The target is an HNH endonuclease.

Target sequence: MPIRPENRDRYPDNWPDISQHIRFDRAAGRCECVGECGRGTHPGRCPNFHDGEAYGTGSKVVLTTAHLNHQPEDCHPENLRAMCQGCHNAYDAAHRRQTRAETRRRAAENAGQLELPAA

Starting binder: DYDDDDDGGTYEQLLKRLALRTKALKFHKAFLKHQKAKFAALLKKVKSGTASPAEVVALYQAKENIADLKAEIPRYKRKIKRVKARIAEKAQ

Co-folded model of the target and the binder:
């Protein structure tokens, strides 16, 4: 996953080295997702290898490094997972939906306060 | 079943698939070589009594990685053979 510009300062300067170690040393090029993604596509550890074909779809696997708690600042190895793009996107999508739902709920509440009738 | 069926596609798509699988096999072999070297280095530390608890965990992880890669390499050799046969069929 490319780092979004608004989050770049949250990553340590040695993030590329950390990510490379997690993906290609600790994980040996294999996705480390054990179900965190919630996709239901693998019964245990995801079988996808970097630059290989994704099981099921045949798409090229690109291994990335995910933060389990979604905090880029927390680079303890136990918070990091080598994840294929499909697992990583799915894992982050639940977080993004929750954040967007909260933002929309607050916007609706504010709009309701602004649009409350002069009843 | 994680085994992808790739019997379809145009001749050009099959050539690209062969290139992808060939590169993937090269990476699997490189990862295996790296993990074997890592395992050997960690094993020396364990046998000499100088390994930390974290290094003992890393030893067993490297062993598991080696087993995974040893299983994946023959799978990709079969995938390469299959796509080569499909390419030959379309060339007729």
């Amino acid at each position: 996953m490319p780092i979004r510009p608004e989050n770049r300062d949250r990553y340590p300067d040695n993030w590329p080295d950390i990510s490379q170690h997690i993906r290609f040393d600790r994980a040996a090029g294999r996705c480390e997702c054990v179900g965190e993604c919630g996709r239901g596509t693998h019964p245990g550890r995801c079988p996808n290898f970097h630059d290989g074909e994704a099981y099921g779809t045949g798409s090229k696997v690109v291994l990335t490094t995910a933060h389990l708690n979604h905090q880029p600042e927390d680079c303890h190895p136990e918070n990091l997972r080598a994840m294929c793009q499909g697992c990583h996107n799915a894992y982050d999508a639940a977080h993004r939906r929750q954040t967007r739902a909260e933002t929309r709920r607050r916007a609706a509440e504010n709009a309701g306060q602004l649009e409350l009738p002069a009843a | 079943d994680y085994d992808d069926d790739d019997d379809g596609g145009t001749y050009e798509q099959l050539l690209k698939r062969l290139a992808l699988r060939t590169k993937a096999l090269k990476f699997h072999k490189a990862f295996l070589k790296h993990q074997k070297a890592k395992f050997a280095a960690l094993l020396k530390k364990v046998k000499s009594g100088t390994a930390s608890p974290a290094e003992v965990v890393a030893l067993y992880q490297a062993k598991e990685n080696i087993a995974d890669l040893k299983a994946e390499i023959p799978r990709y050799k079969r995938k390469i053979k299959r796509v080569k046969a499909r390419i030959a069929e379309k060339a007729q």

All structures here are predicted, and every binding outcome is inferred from them, with nothing measured.

What does the mutation D3Y do in the binder's N-terminal loop?

Prediction: It scores about level with the starting design, which remains the current lead. Asp3 has no stable contact with the target, whereas Tyr3 rests against target Gly56. That added touch seems to count for little.

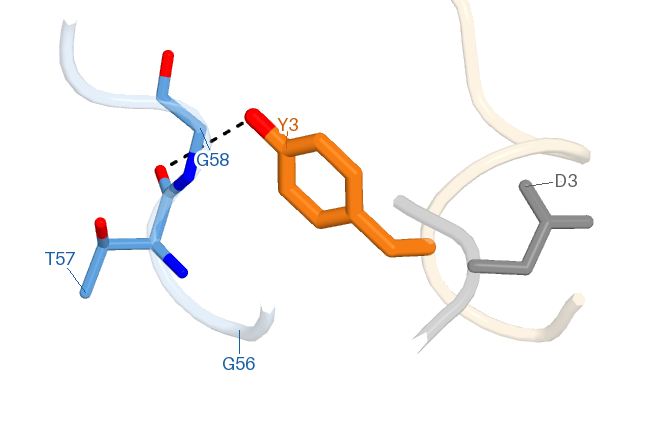
D3Y near target Gly56, Thr57 and Gly58, with the old binder laid onto the new pose; the old side chain is gray, the new one orange and the target residues blue. Dashes in these pictures mark polar contacts in a single prediction; the description keeps to bonds found in a majority of the models.

What happens when D68A takes a negative charge off the binder's second helix?

Prediction: The variant scores above the current lead and replaces it. Asp68 forms a salt bridge with target Arg30, while Ala68 simply sits against that arginine. Exposed salt bridges often barely repay the cost of shedding water, and alanine suits a helix, but the contacts alone do not explain the gain.

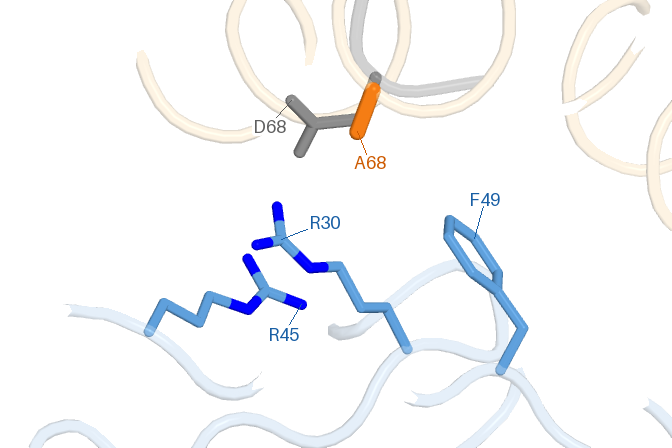
D68A with target Arg30, Arg45 and Phe49.

How does the binder fare with R17K in its first helix and L69M in its second?

Prediction: It scores far below the current lead, and both mutations are dropped. Beforehand, Arg17 only grazes target Glu53 and Leu69 packs against target Phe49; afterwards, the binder cannot be placed reliably. Flexible methionine may fit that ring less well than leucine, though either mutation could be responsible.

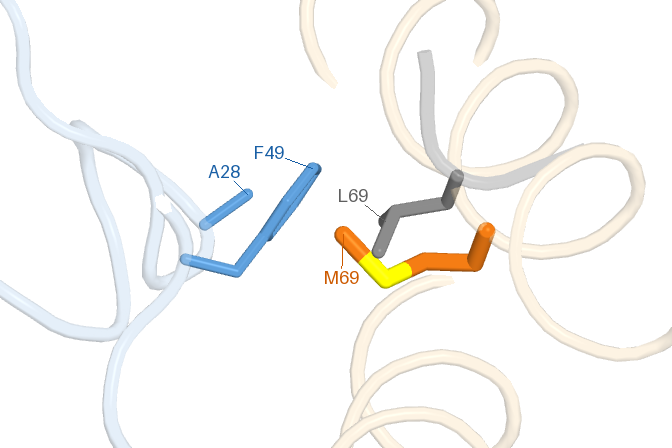
L69M with target Ala28 and Phe49.

What if E72N puts a shorter, neutral side chain in the second helix?

Prediction: The two designs score about the same, so Glu72 stays. Like the glutamate, Asn72 lies against target Phe49 and hydrogen-bonds to target Tyr55, which suggests that this job needs no charge.

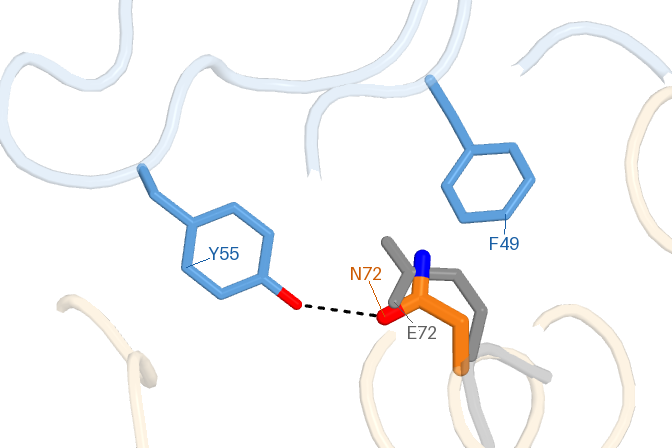
E72N beside target Phe49 and Tyr55.

And R75L, one turn further along?

Prediction: This trial scores below the current lead, and Arg75 is kept. The arginine both leans on target Tyr55 and hydrogen-bonds to it, while Leu75 holds no lasting contact. Leucine probably lacks the reach, and its side chain cannot form a hydrogen bond.

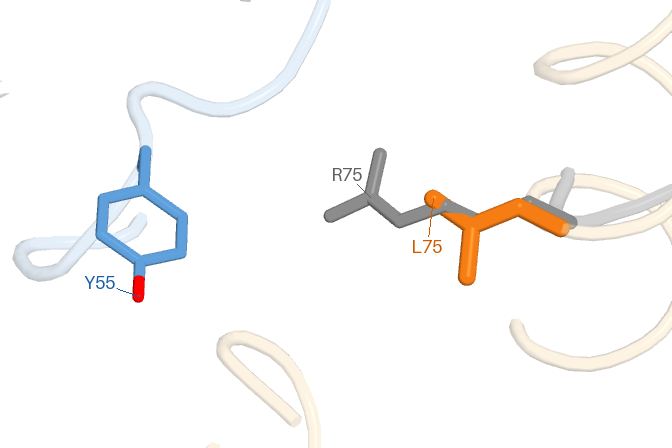
R75L with target Tyr55.

What comes of pairing K23H in the first helix with N65Y in the second?

Prediction: The pair scores far below the current lead and is discarded. Lys23 had a salt bridge to target Asp51, and Asn65 lay against target Ala28 while hydrogen-bonding to the target's Arg45 and Arg26 backbone. The variant has no trustworthy pose. Histidine may fall short of the aspartate, or tyrosine may crowd a snug polar site; this trial cannot separate the two.

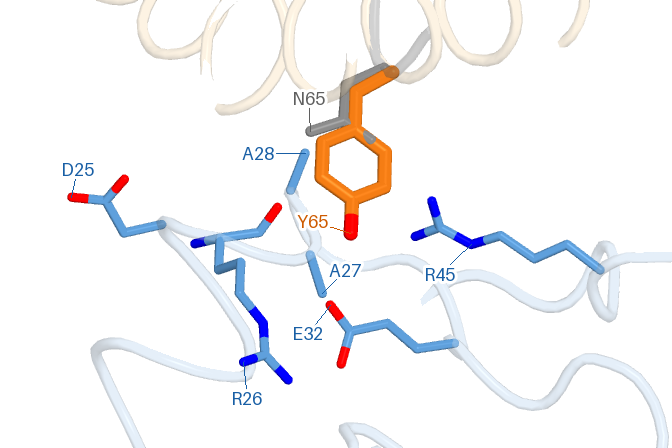
N65Y laid onto the earlier design's pose, with nearby target residues including Arg26, Ala28 and Arg45.

Where does the design land with Y2R in the loop and L69G in the second helix?

Prediction: It scores far below the current lead, so neither is kept. Tyr2 has no firm contact in the current lead, whereas Leu69 covers target Phe49. The variant's placement is too uncertain to read, but glycine removes a hydrophobic side chain and tends to loosen helices. Suspicion again falls on losing Leu69, although it has not been changed alone.

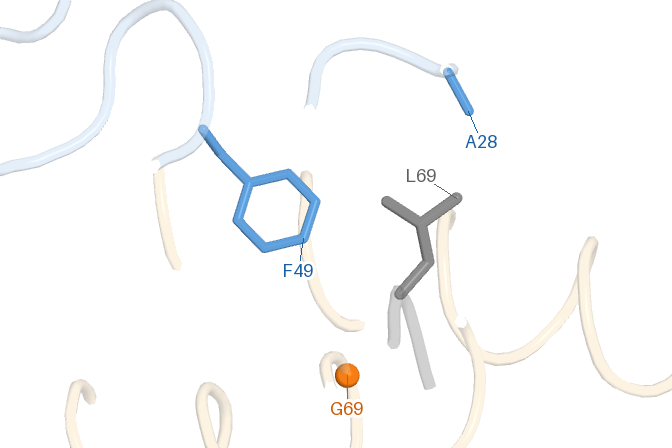
L69G with target Ala28 and Phe49.

What is the effect of I87L, near the end of the second helix?

Prediction: The variant scores on a par with the current lead and is set aside. Neither Ile87 nor Leu87 engages the target steadily. Elsewhere, binder Tyr2 settles against target Pro47, to no evident benefit.

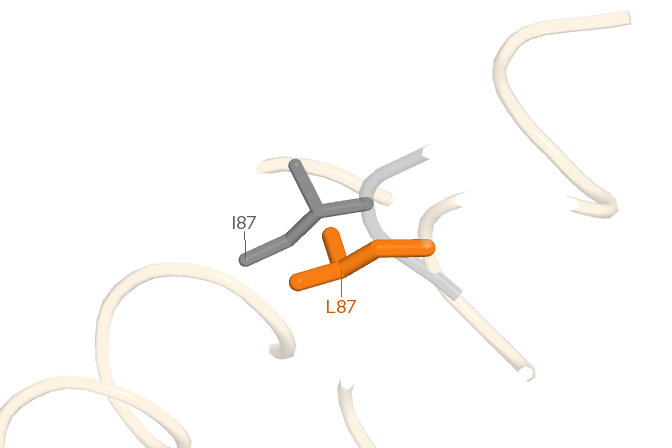
I87L, with no target residue close enough to draw.

What about changing two neighbors in the second helix, with R75H and Y76L?

Prediction: Together they score below the current lead, which stands. Arg75's hold on target Tyr55 is lost, as is Tyr76's hydrogen bond to the backbone of target Glu53, and neither replacement finds a stable partner. Binder Leu20 also leaves target Gly52, and binder Glu72 loses its hydrogen bond to Tyr55, so the surrounding patch appears to loosen.

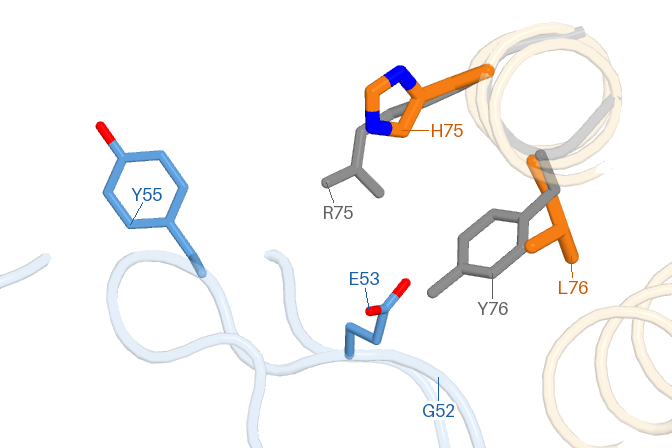
R75H and Y76L with target Gly52, Glu53 and Tyr55.

How does H28Y, in the first helix, compare?

Prediction: It scores above the current lead and is carried forward with D68A. Tyr28 keeps the histidine's packing against target Phe49 and adds hydrogen bonds to the backbone of target His50 and Gly52. The longer side chain probably brings its hydroxyl to groups that histidine cannot reach. Binder His34 also gains a hydrogen bond to target Asp25.

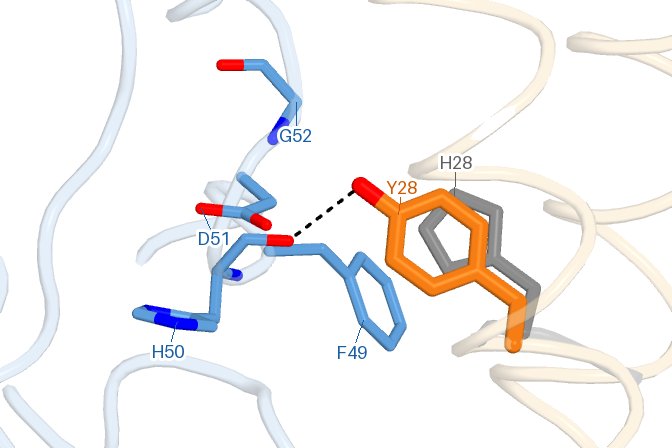
H28Y with target Phe49, His50, Asp51 and Gly52.

What follows when E72Q swaps an acid in the second helix for its amide?

Prediction: The result scores about even with the current lead, and Glu72 remains. Gln72 still touches target Phe49 but gives up the hydrogen bond to target Tyr55. Meanwhile, binder Tyr76 gains a hydrogen bond to target Glu53, and binder Lys23 comes near the like charge of target Lys60. These shifts may be minor or may cancel.

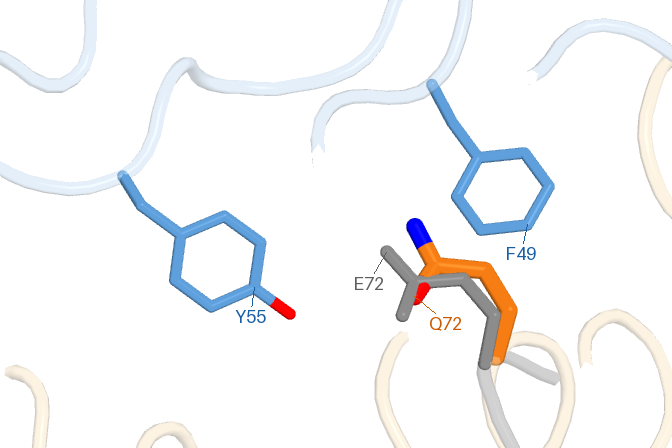
E72Q beside target Phe49 and Tyr55.

What do Q61R and Y76F, both in the second helix, do together?

Prediction: They score roughly level with the current lead and are not adopted. Gln61 only brushes target Arg26, whereas Arg61 packs against it despite their shared charge. Phe76 lacks tyrosine's hydrogen bond to the target's Glu53 backbone but rests on target Gly52. Since Leu76 held no contact, an aromatic ring may be what keeps this position engaged.

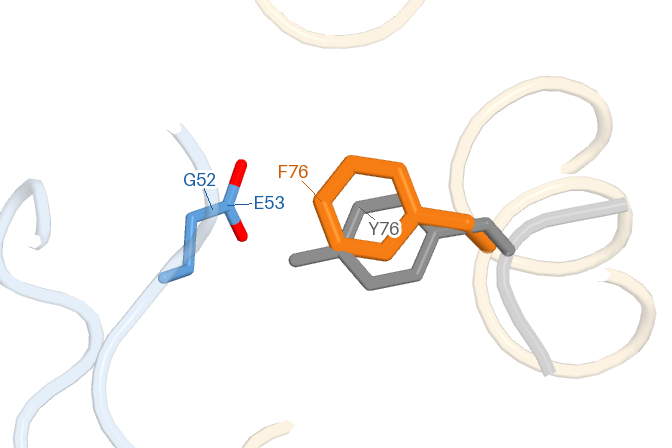
Y76F with target Gly52 and Glu53.

What happens with Y2K in the loop and F27L in the first helix?

Prediction: This variant scores above the current lead and takes over, bringing both mutations. Tyr2 was just skimming target Tyr55, and Lys2 has no regular partner. Leu27 lies against target Asp51, as Phe27 did. A smaller side chain might sit more comfortably there, but the contacts reveal neither the reason nor which mutation matters.

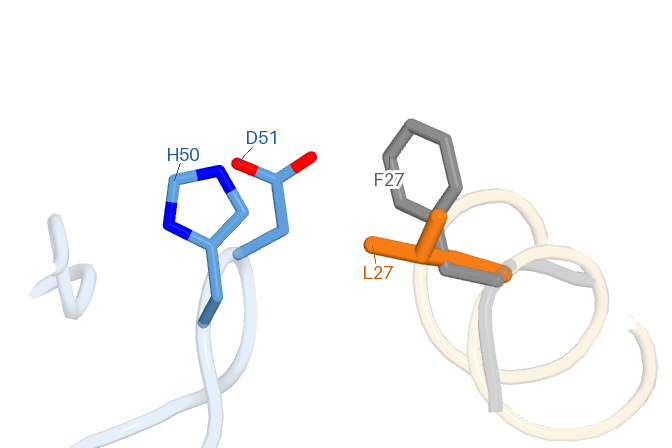
F27L with target His50 and Asp51.

How does L27M do at that same helix position?

Prediction: Methionine scores much like leucine, so Leu27 stays. Met27 keeps the contact with target Asp51 and extends to target His50, while binder Arg21 stops packing against target Glu53. The site seems to accept either nonpolar side chain.

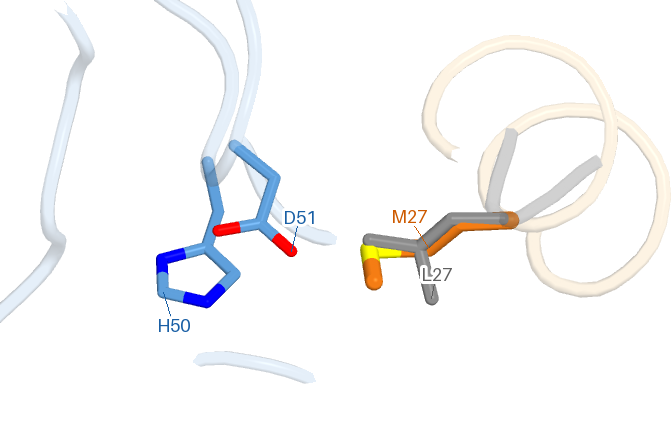
L27M with target His50 and Asp51.

What if K79F trades a charge for a ring in the second helix?

Prediction: It scores about the same as the current lead and is not taken up. Lys79's salt bridge to target Glu53 disappears, and Phe79 makes no persistent contact. The bridge looks dispensable, perhaps because binder Arg21 also pairs with that glutamate.

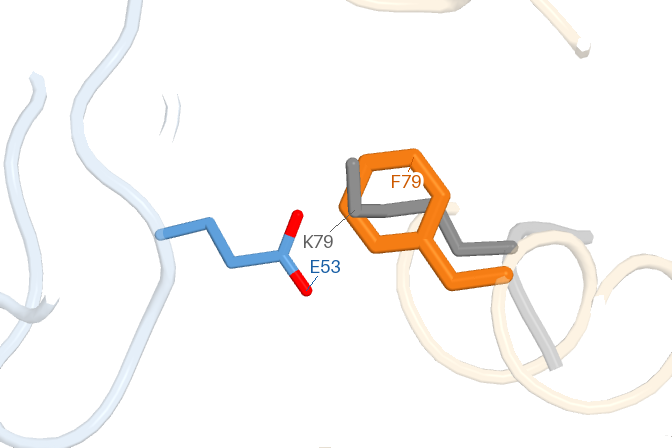
K79F with target Glu53.

What results from adding two acids to the second helix, through Q61E and A68D?

Prediction: The pair scores level with the current lead, which is retained. Glu61, like Gln61, scarcely meets target Arg26. Ala68 now only grazes target Arg30 and Phe49, while Asp68 packs against Arg30 and restores the salt bridge. The bridge again brings no visible advantage, but the contacts do not explain why undoing D68A costs nothing in this company.

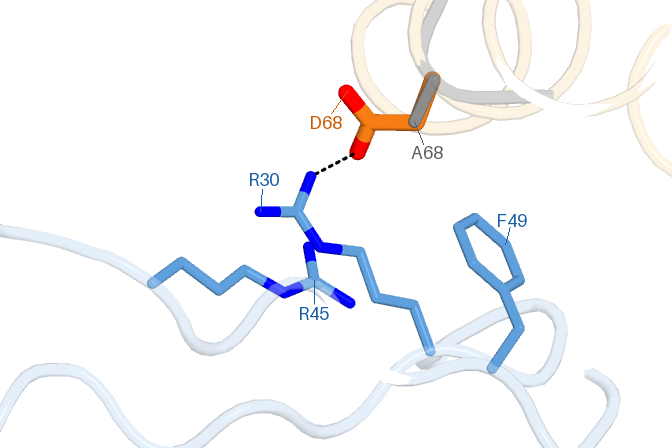
A68D with target Arg30, Arg45 and Phe49.

The best design overall carries Y2K, F27L, H28Y and D68A. It scores far above the starting binder, and its interface is predicted with confidence.

Final binder: DKDDDDDGGTYEQLLKRLALRTKALKLYKAFLKHQKAKFAALLKKVKSGTASPAEVVALYQAKENIAALKAEIPRYKRKIKRVKARIAEKAQ

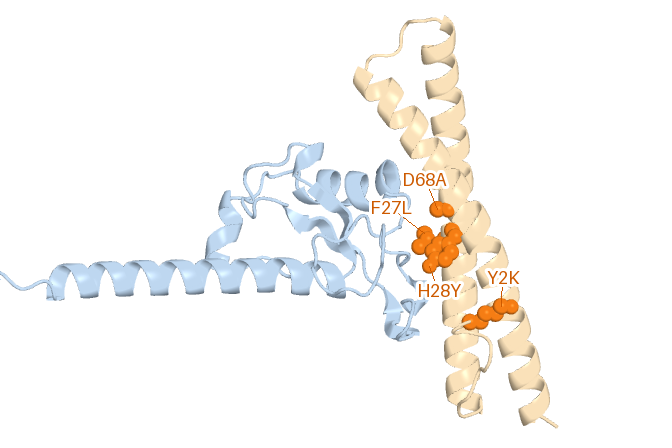
The final complex, with the target pale blue, the binder pale orange and the side chains that differ from the start as orange spheres.

So what does this target want from a binder? The predictions favor two helices that gather around target Phe49 and hydrogen-bond to nearby backbone. Binder Tyr28 does both, with leucine at 69 supplying hydrophobic cover. They also favor a long hydrogen-bond donor, Arg75, against target Tyr55, and probably an aromatic ring at binder position 76. Alanine suffices at 68, leucine or methionine suits 27, and 72 accepts an acid or an amide.

On the first helix, Leu20 and Phe31 add nonpolar packing, Arg21 pairs with target Glu53, and His34, Gln35 and Lys38 make polar contacts with target Asp25, although no trial tests these positions.

The predictions argue against leucine at binder position 75 and, on the evidence of paired mutations only, against disturbing Leu69, Lys23 or the compact, polar Asn65. They give little reason to chase contacts from the N-terminal loop or salt bridges from binder positions 68 and 79.